# An antibody Fv against a Bacillaceae helix-turn-helix regulator

The target was a helix-turn-helix transcriptional regulator from Bacillaceae.

Target sequence: MRLRLKELLEENGYEQKEIAKELQLSTRAVSELCSGKTKRYPKETLEKIIDKFNITDMNELFEVD

Starting Fv, numbered sequentially along each chain: VH: QVQLVQSGAEVKKPGSSVKVSCKASGGTSDDDLISWVRQAPGQGLEYLGWIRLNKGTTKYNEKFKGRVTITADKSTSTAYMELSSLRSEDTAVYYCARPSDDPDIGYGRLAYWGQGTMVTVSS VL: DVVMTQSPLSLPVTLGQPASISCRSSQSLLNKNSPADLYWFQQRPGQSPRRLIYKVSNRFSGVPDRFSGSGSGTDFTLKISRVEAEDVGVYYCMQILNGLATFGQGTKLEIK

Predicted complex (target, then binder):
Amino acid sequence: MRLRLKELLEENGYEQKEIAKELQLSTRAVSELCSGKTKRYPKETLEKIIDKFNITDMNELFEVD
Amino acid sequence: QVQLVQSGAEVKKPGSSVKVSCKASGGTSDDDLISWVRQAPGQGLEYLGWIRLNKGTTKYNEKFKGRVTITADKSTSTAYMELSSLRSEDTAVYYCARPSDDPDIGYGRLAYWGQGTMVTVSS
Amino acid sequence: DVVMTQSPLSLPVTLGQPASISCRSSQSLLNKNSPADLYWFQQRPGQSPRRLIYKVSNRFSGVPDRFSGSGSGTDFTLKISRVEAEDVGVYYCMQILNGLATFGQGTKLEIK
Repeated sequence: MRLRLKELLEENGYEQKEIAKELQLSTRAVSELCSGKTKRYPKETLEKIIDKFNITDMNELFEVD
Repeated sequence: QVQLVQSGAEVKKPGSSVKVSCKASGGTSDDDLISWVRQAPGQGLEYLGWIRLNKGTTKYNEKFKGRVTITADKSTSTAYMELSSLRSEDTAVYYCARPSDDPDIGYGRLAYWGQGTMVTVSS
Repeated sequence: DVVMTQSPLSLPVTLGQPASISCRSSQSLLNKNSPADLYWFQQRPGQSPRRLIYKVSNRFSGVPDRFSGSGSGTDFTLKISRVEAEDVGVYYCMQILNGLATFGQGTKLEIK
């Protein structure tokens, strides 16, 4: 299972530094979310991503290997 | 210092195509997105789309579907915008623009603008 | 499709007085957890547009503090607290939605 945050940023023309500021996370935390190194996903962070990108299908947010 | 230098003015006939270049230089940003915006004489700004220079990923304004092609040459840090099937209403100044991801400047799109390229479509 | 509507389209202002420019979106720009992707740009006569404001109210570096942005939902405002001669030009709001931008039609600010 992999979070598609990196793809969402790329497809919509956003940068990690911008999203880190907007989500009130460190740039390191956003980088780890994008790289898949994080083993835990805070519910509030996922809800912010869903809200920002208007996600209605969880397959837009996650990919199953 | 971030710079965007565009190709020179062009005069075109209806039905032909135009290709405008935008060479990006300077800055330390990892953000490689180049946006294209146009402005008809005496009119407002209109967004055409963008390209990521490194990956070549594009997104287009649906209004221009099938007429606009944005491409890139990563080795020269140059983006190109081609508009086909030109009409008189395509007469405009065409701008490229680049975002900022520098916290000392600010975050967001269209932070740096090229000088503009006038494209005139007339018979 | 999002339409951004500015008012007024022409704004004559006395030097040293405040100015206010309105921008309205045809769609609500309400994200629960972040400010709208709303920008303001200035275009002086004969020049390329230049950046002013990002994310509703944040000034880019080098933008004078007499410029301020506010608003939410469908209604946004750019204010200039004391207009100076160099402020003459056309002002555009812009919104990003689904990775693409839409501009307002512009407001021409003039010194009367």

None of these binders was made or assayed; structures and outcomes alike are predictions.

## Around the target's G13 turn

Introducing VH W50K into the starting template was predicted to lower binding sharply. The CDR-H2 tryptophan had lain against target E11, N12 and G13, where a helix runs into a loop, and the lysine design had no reliable pose. A flexible, charged chain probably could not replace that broad aromatic face.

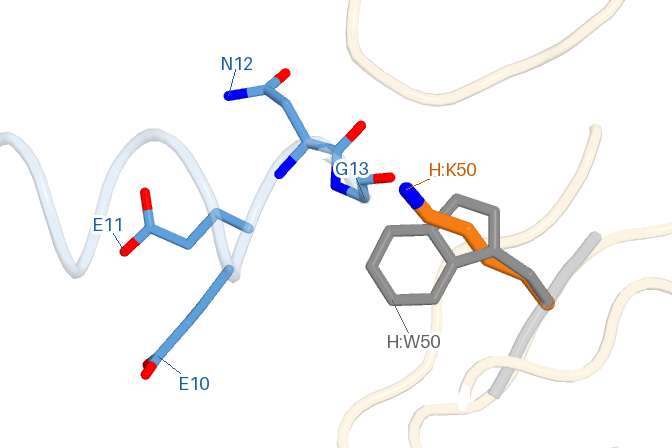
VH W50K laid onto the template's pose, with the old side chain in gray, the new one in orange, and target E10, E11, N12 and G13 in blue. Dashes in these pictures mark polar contacts in a single prediction; the text follows the consensus of the predictions, so the two can differ.

VL G99S, in CDR-L3, was computed to be strongly unfavorable for binding. The glycine had only grazed target N12, yet with serine the Fv could not be placed confidently. So slight a contact did not explain the loss, though the loop may need glycine's small size or backbone freedom.

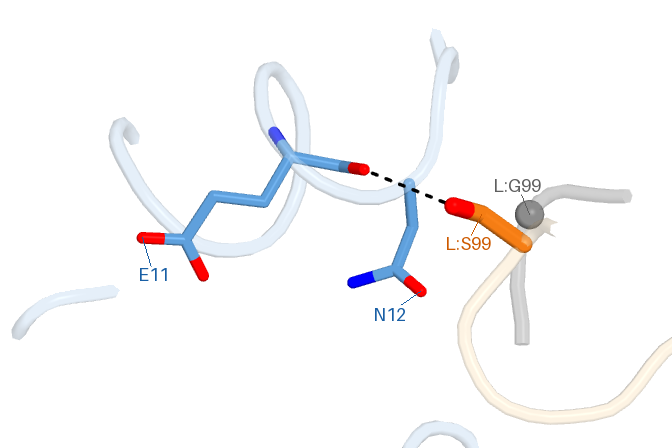
VL G99S beside target E11 and N12.

VH L33Q gave what was expected to be a much worse binder. This CDR-H1 leucine had rested on target G13, and the glutamine design had no dependable pose. Glycine leaves its backbone open to close packing, which a nonpolar side chain probably suited better than an amide.

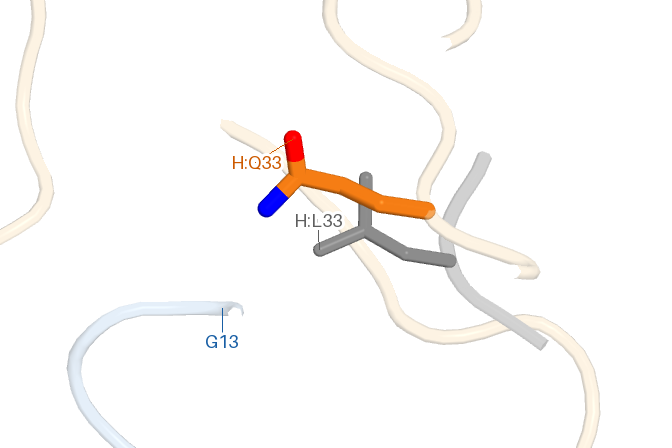
VH L33Q beside target G13.

## The glutamates flanking the turn

Introducing VL S34D was predicted to lower binding. The CDR-L1 serine had touched and hydrogen-bonded to target E22, whereas with aspartate the pose became uncertain. The likely cause was the exchange of a hydrogen-bond donor for a negative charge beside a glutamate.

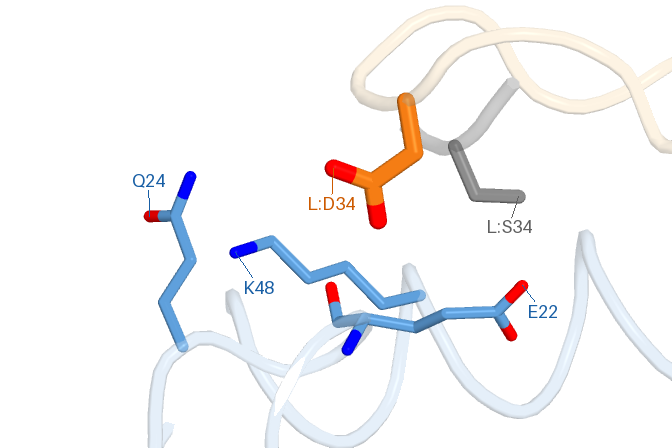
VL S34D with target E22, Q24 and K48.

VH K55D was strongly unfavorable for modelled binding, so the starting sequence remained the template. The CDR-H2 lysine had formed a salt bridge with target E10, and no convincing pose emerged after the charge reversal. Repulsion from E10 may have mattered more than losing the bridge.

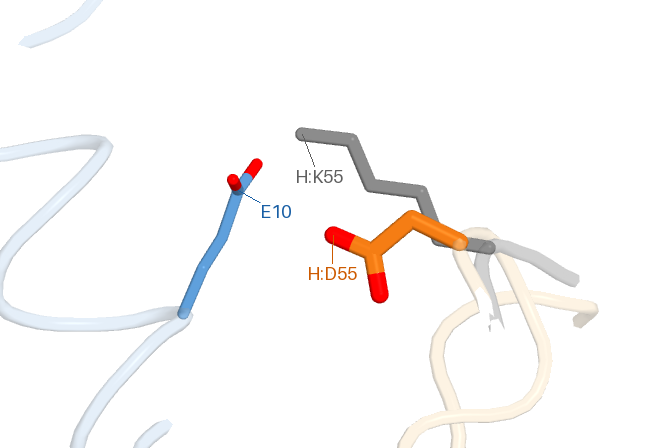
VH K55D laid onto the template's pose, beside target E10.

## The helix carrying target E47 to D51

VL N33Y gave a much better predicted binder and became the template. Asparagine had leaned on target K48 and made a backbone hydrogen bond to target D51. Tyrosine kept both contacts, spread across target E47 and D51, and hydrogen-bonded to E47, so broader coverage of the helix plausibly explained the gain.

Contacts shifted elsewhere too. Target E10 traded its salt bridge with VH K55 for one with VH R52 and met VH T57, while the VL G99 backbone gained a hydrogen bond to target N12.

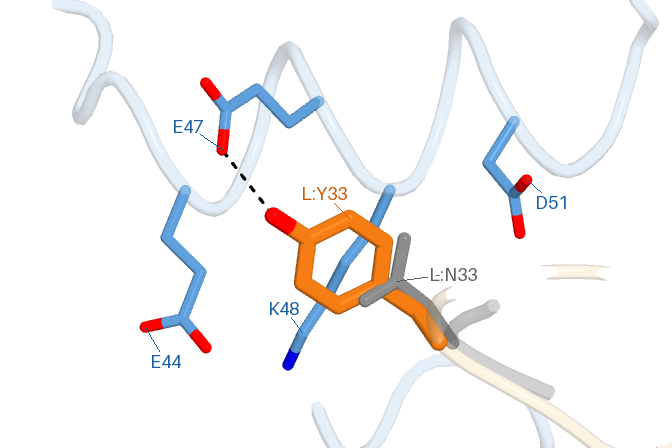
VL N33Y with target E44, E47, K48 and D51.

## Target N12 and E15

Introducing VH D32E was predicted to leave binding about the same, and it was not carried forward. The CDR-H1 aspartate had sat near the like charge of target E15, while glutamate made no lasting contact. Any relief may have been offset by VH R52 losing its salt bridge to target E10 and its packing against target G13.

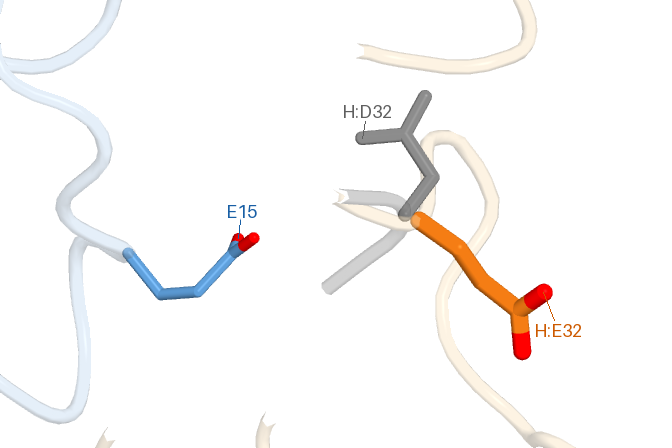
VH D32E near target E15.

VL G99Y was highly unfavorable for computed binding. Tyrosine lay against target N12, but the backbone hydrogen bond to that residue disappeared, as did the VH R52 salt bridge and VH T57 contacts with target E10. Together with the serine result, this suggested that the position had little tolerance for a side chain.

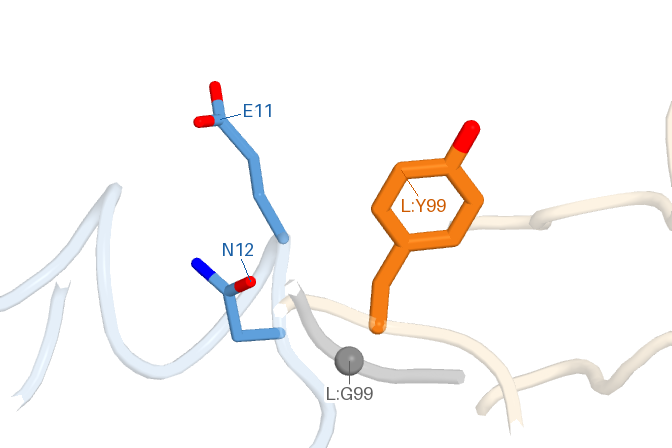
VL G99Y beside target E11 and N12.

VH D31N produced a worse binder in the prediction. Asparagine stayed against target E15 and removed a negative charge near target E15 and E18. Salt bridges also formed from VH K55 to target E10 and from VH D101 to target K17, although VH Y107 lost its packing against K17. These mostly benign-looking changes did not readily explain the decline.

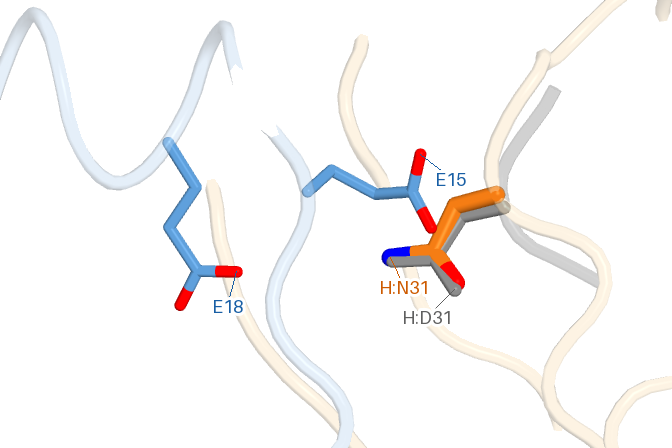
VH D31N with target E15 and E18.

## The charged patch at target E18, E22 and K52

Introducing VL K55G was predicted to raise binding, and it joined VL N33Y in the template. The CDR-L2 lysine had formed a salt bridge with target E22 but also sat close to target K52. Glycine made no persistent contact, and neighboring VL Y54 gained a hydrogen bond to target K21. Less repulsion, or more freedom for the loop to settle, may have outweighed the lost bridge.

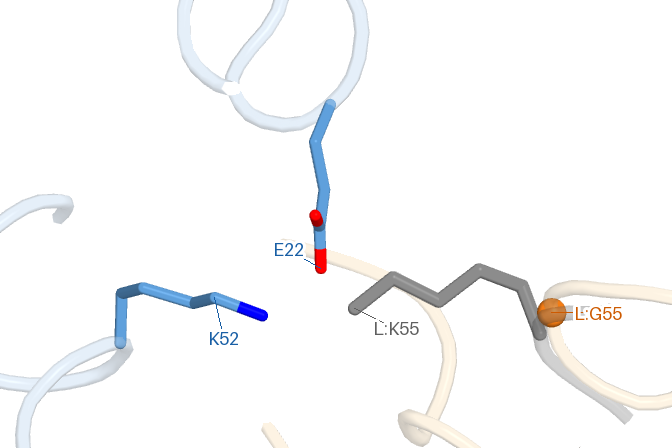
VL K55G with target E22 and K52.

VL D37R was computed to be very unfavorable for binding. The CDR-L1 aspartate had hydrogen-bonded to target Y14 and paired with target K52, despite lying near target E22. Arginine instead paired with target E18, lay against target G13 and Y14, and bonded to the G13 backbone, with the Fv in a different pose. The aspartate's contacts had probably helped set the original orientation.

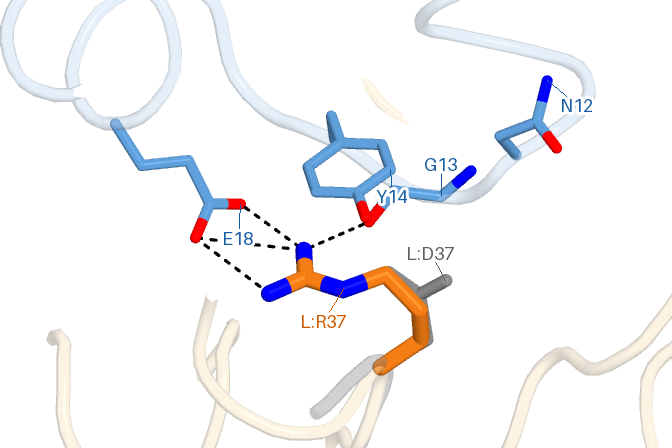
VL D37R with the template laid onto the new pose, showing target N12, G13, Y14 and E18.

## The target backbone from E10 to G13

VH W50Y made for a far worse predicted binder. Tyrosine hydrogen-bonded to the target backbone from E10 to G13 but gave up the tryptophan's packing. VH D31 also lost its packing on target E15, and VH R52 its salt bridge to target E10. As with lysine, a polar group seemed a poor exchange for the large indole surface.

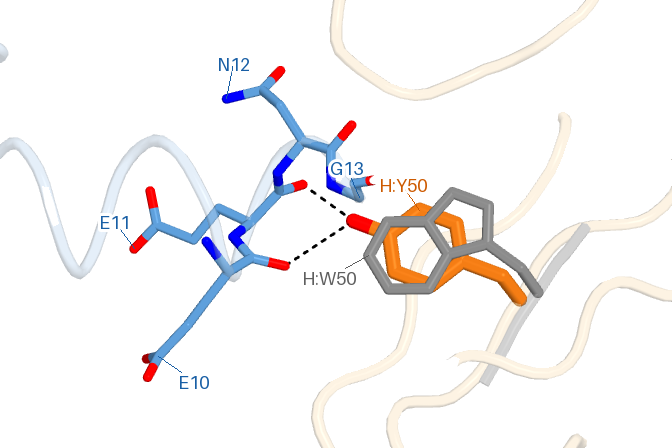
VH W50Y with target E10, E11, N12 and G13.

## The helix ends at target D51 and N12

Introducing VL N31A was expected to leave binding essentially intact, and the template stayed as it was. Asparagine and alanine both merely brushed target D51, suggesting that the amide had contributed little.

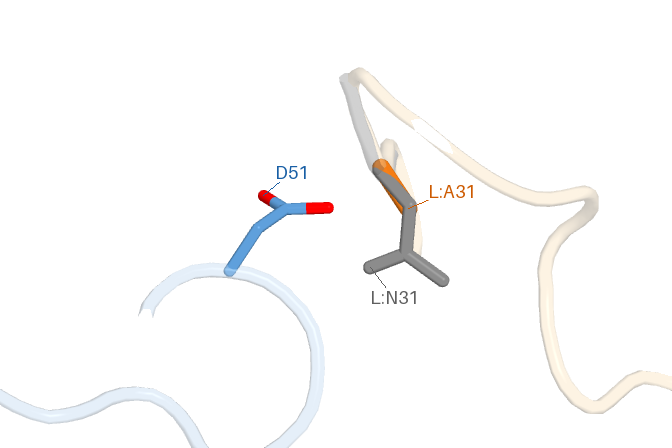
VL N31A near target D51.

VL N31R was favorable for predicted binding and entered the template. Where asparagine had hardly reached the target, arginine hydrogen-bonded to the backbone of target D51 and to target N54, although VL D37 lost its bond to target Y14. A long, positive donor probably suited the exposed carbonyls at this helix's C-terminal end.

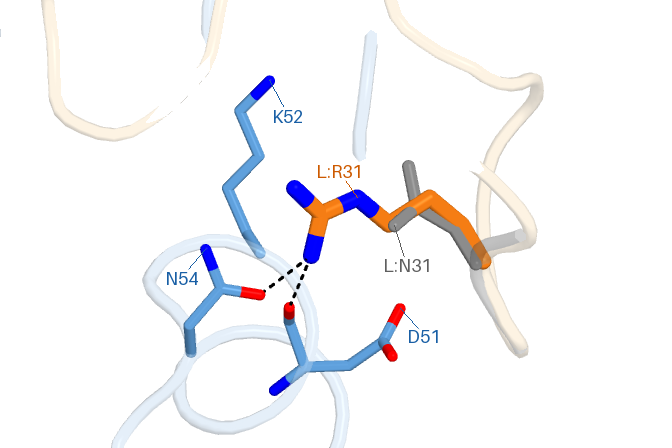
VL N31R with target D51, K52 and N54.

VH R109K was modelled as a roughly neutral change and was not kept. The CDR-H3 arginine had hydrogen-bonded to the backbone of target N12. Lysine preserved that bond and added packing and a backbone hydrogen bond at target G13. Either cation apparently served, and the extra contacts brought no clear benefit.

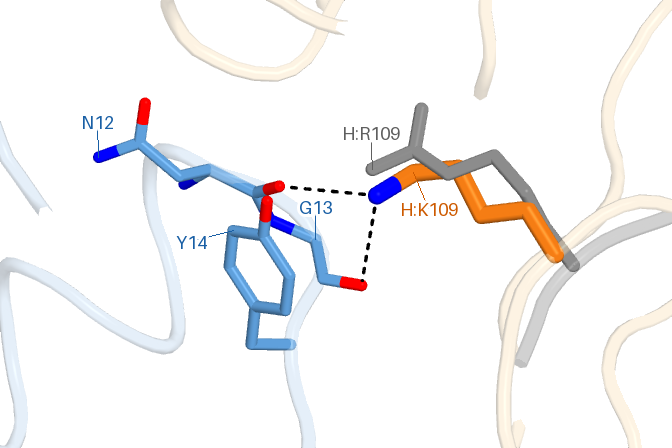
VH R109K with target N12, G13 and Y14.

Introducing VL R31K was predicted to leave binding much as it was, so arginine stayed. Lysine retained the hydrogen bonds to the target D51 backbone and target N54, and also rested against D51. Reach and a positively charged donor seemed to matter more than the particular end group.

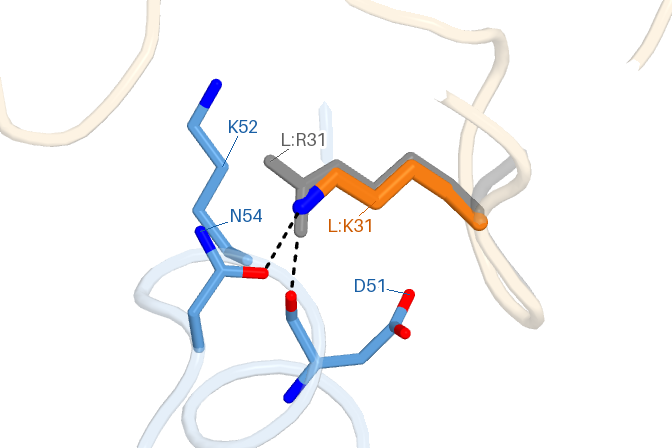
VL R31K with target D51, K52 and N54.

## The whole interface

The best design carried VL N31R, N33Y and K55G, with VH unchanged. It was predicted to bind far better than the start, through a confidently modelled interface.

Final sequence: VH: QVQLVQSGAEVKKPGSSVKVSCKASGGTSDDDLISWVRQAPGQGLEYLGWIRLNKGTTKYNEKFKGRVTITADKSTSTAYMELSSLRSEDTAVYYCARPSDDPDIGYGRLAYWGQGTMVTVSS VL: DVVMTQSPLSLPVTLGQPASISCRSSQSLLRKYSPADLYWFQQRPGQSPRRLIYGVSNRFSGVPDRFSGSGSGTDFTLKISRVEAEDVGVYYCMQILNGLATFGQGTKLEIK

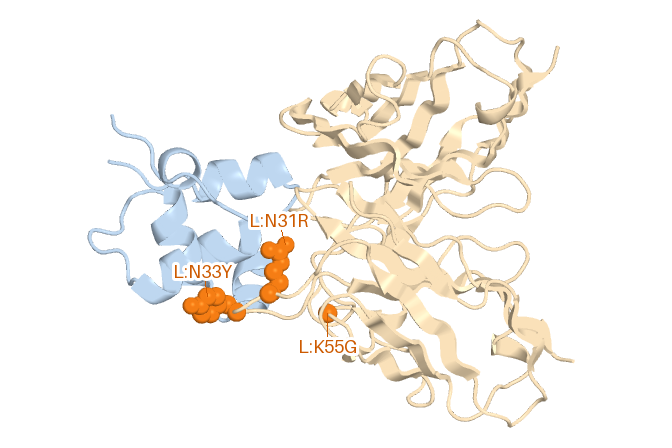
The final complex, with the target in pale blue, the binder in pale orange, and side chains that differ from the start as orange spheres.

The predictions favored a binder that covered two parts of this target. At the target's G13 turn, they preferred tryptophan at VH 50, leucine at VH 33 and glycine at VL 99, with either arginine or lysine at VH 109. VH R52 bonded to the target backbone and nearby glutamates, and VH Y107 covered target K17, E18 and K21, though neither was varied.

Along target E47 to N54, the predictions favored tyrosine at VL 33, a long basic side chain at VL 31 and aspartate at VL 37. Near target E22, they preferred serine at VL 34 and glycine over lysine at VL 55. They disfavored new acids at VH 55 or VL 34, smaller or more polar replacements for VH W50, glutamine at VH 33, side chains at VL 99 and charge reversal at VL 37. Charge matching alone was an incomplete guide, since VH D31 fared better than asparagine even beside the target's glutamates.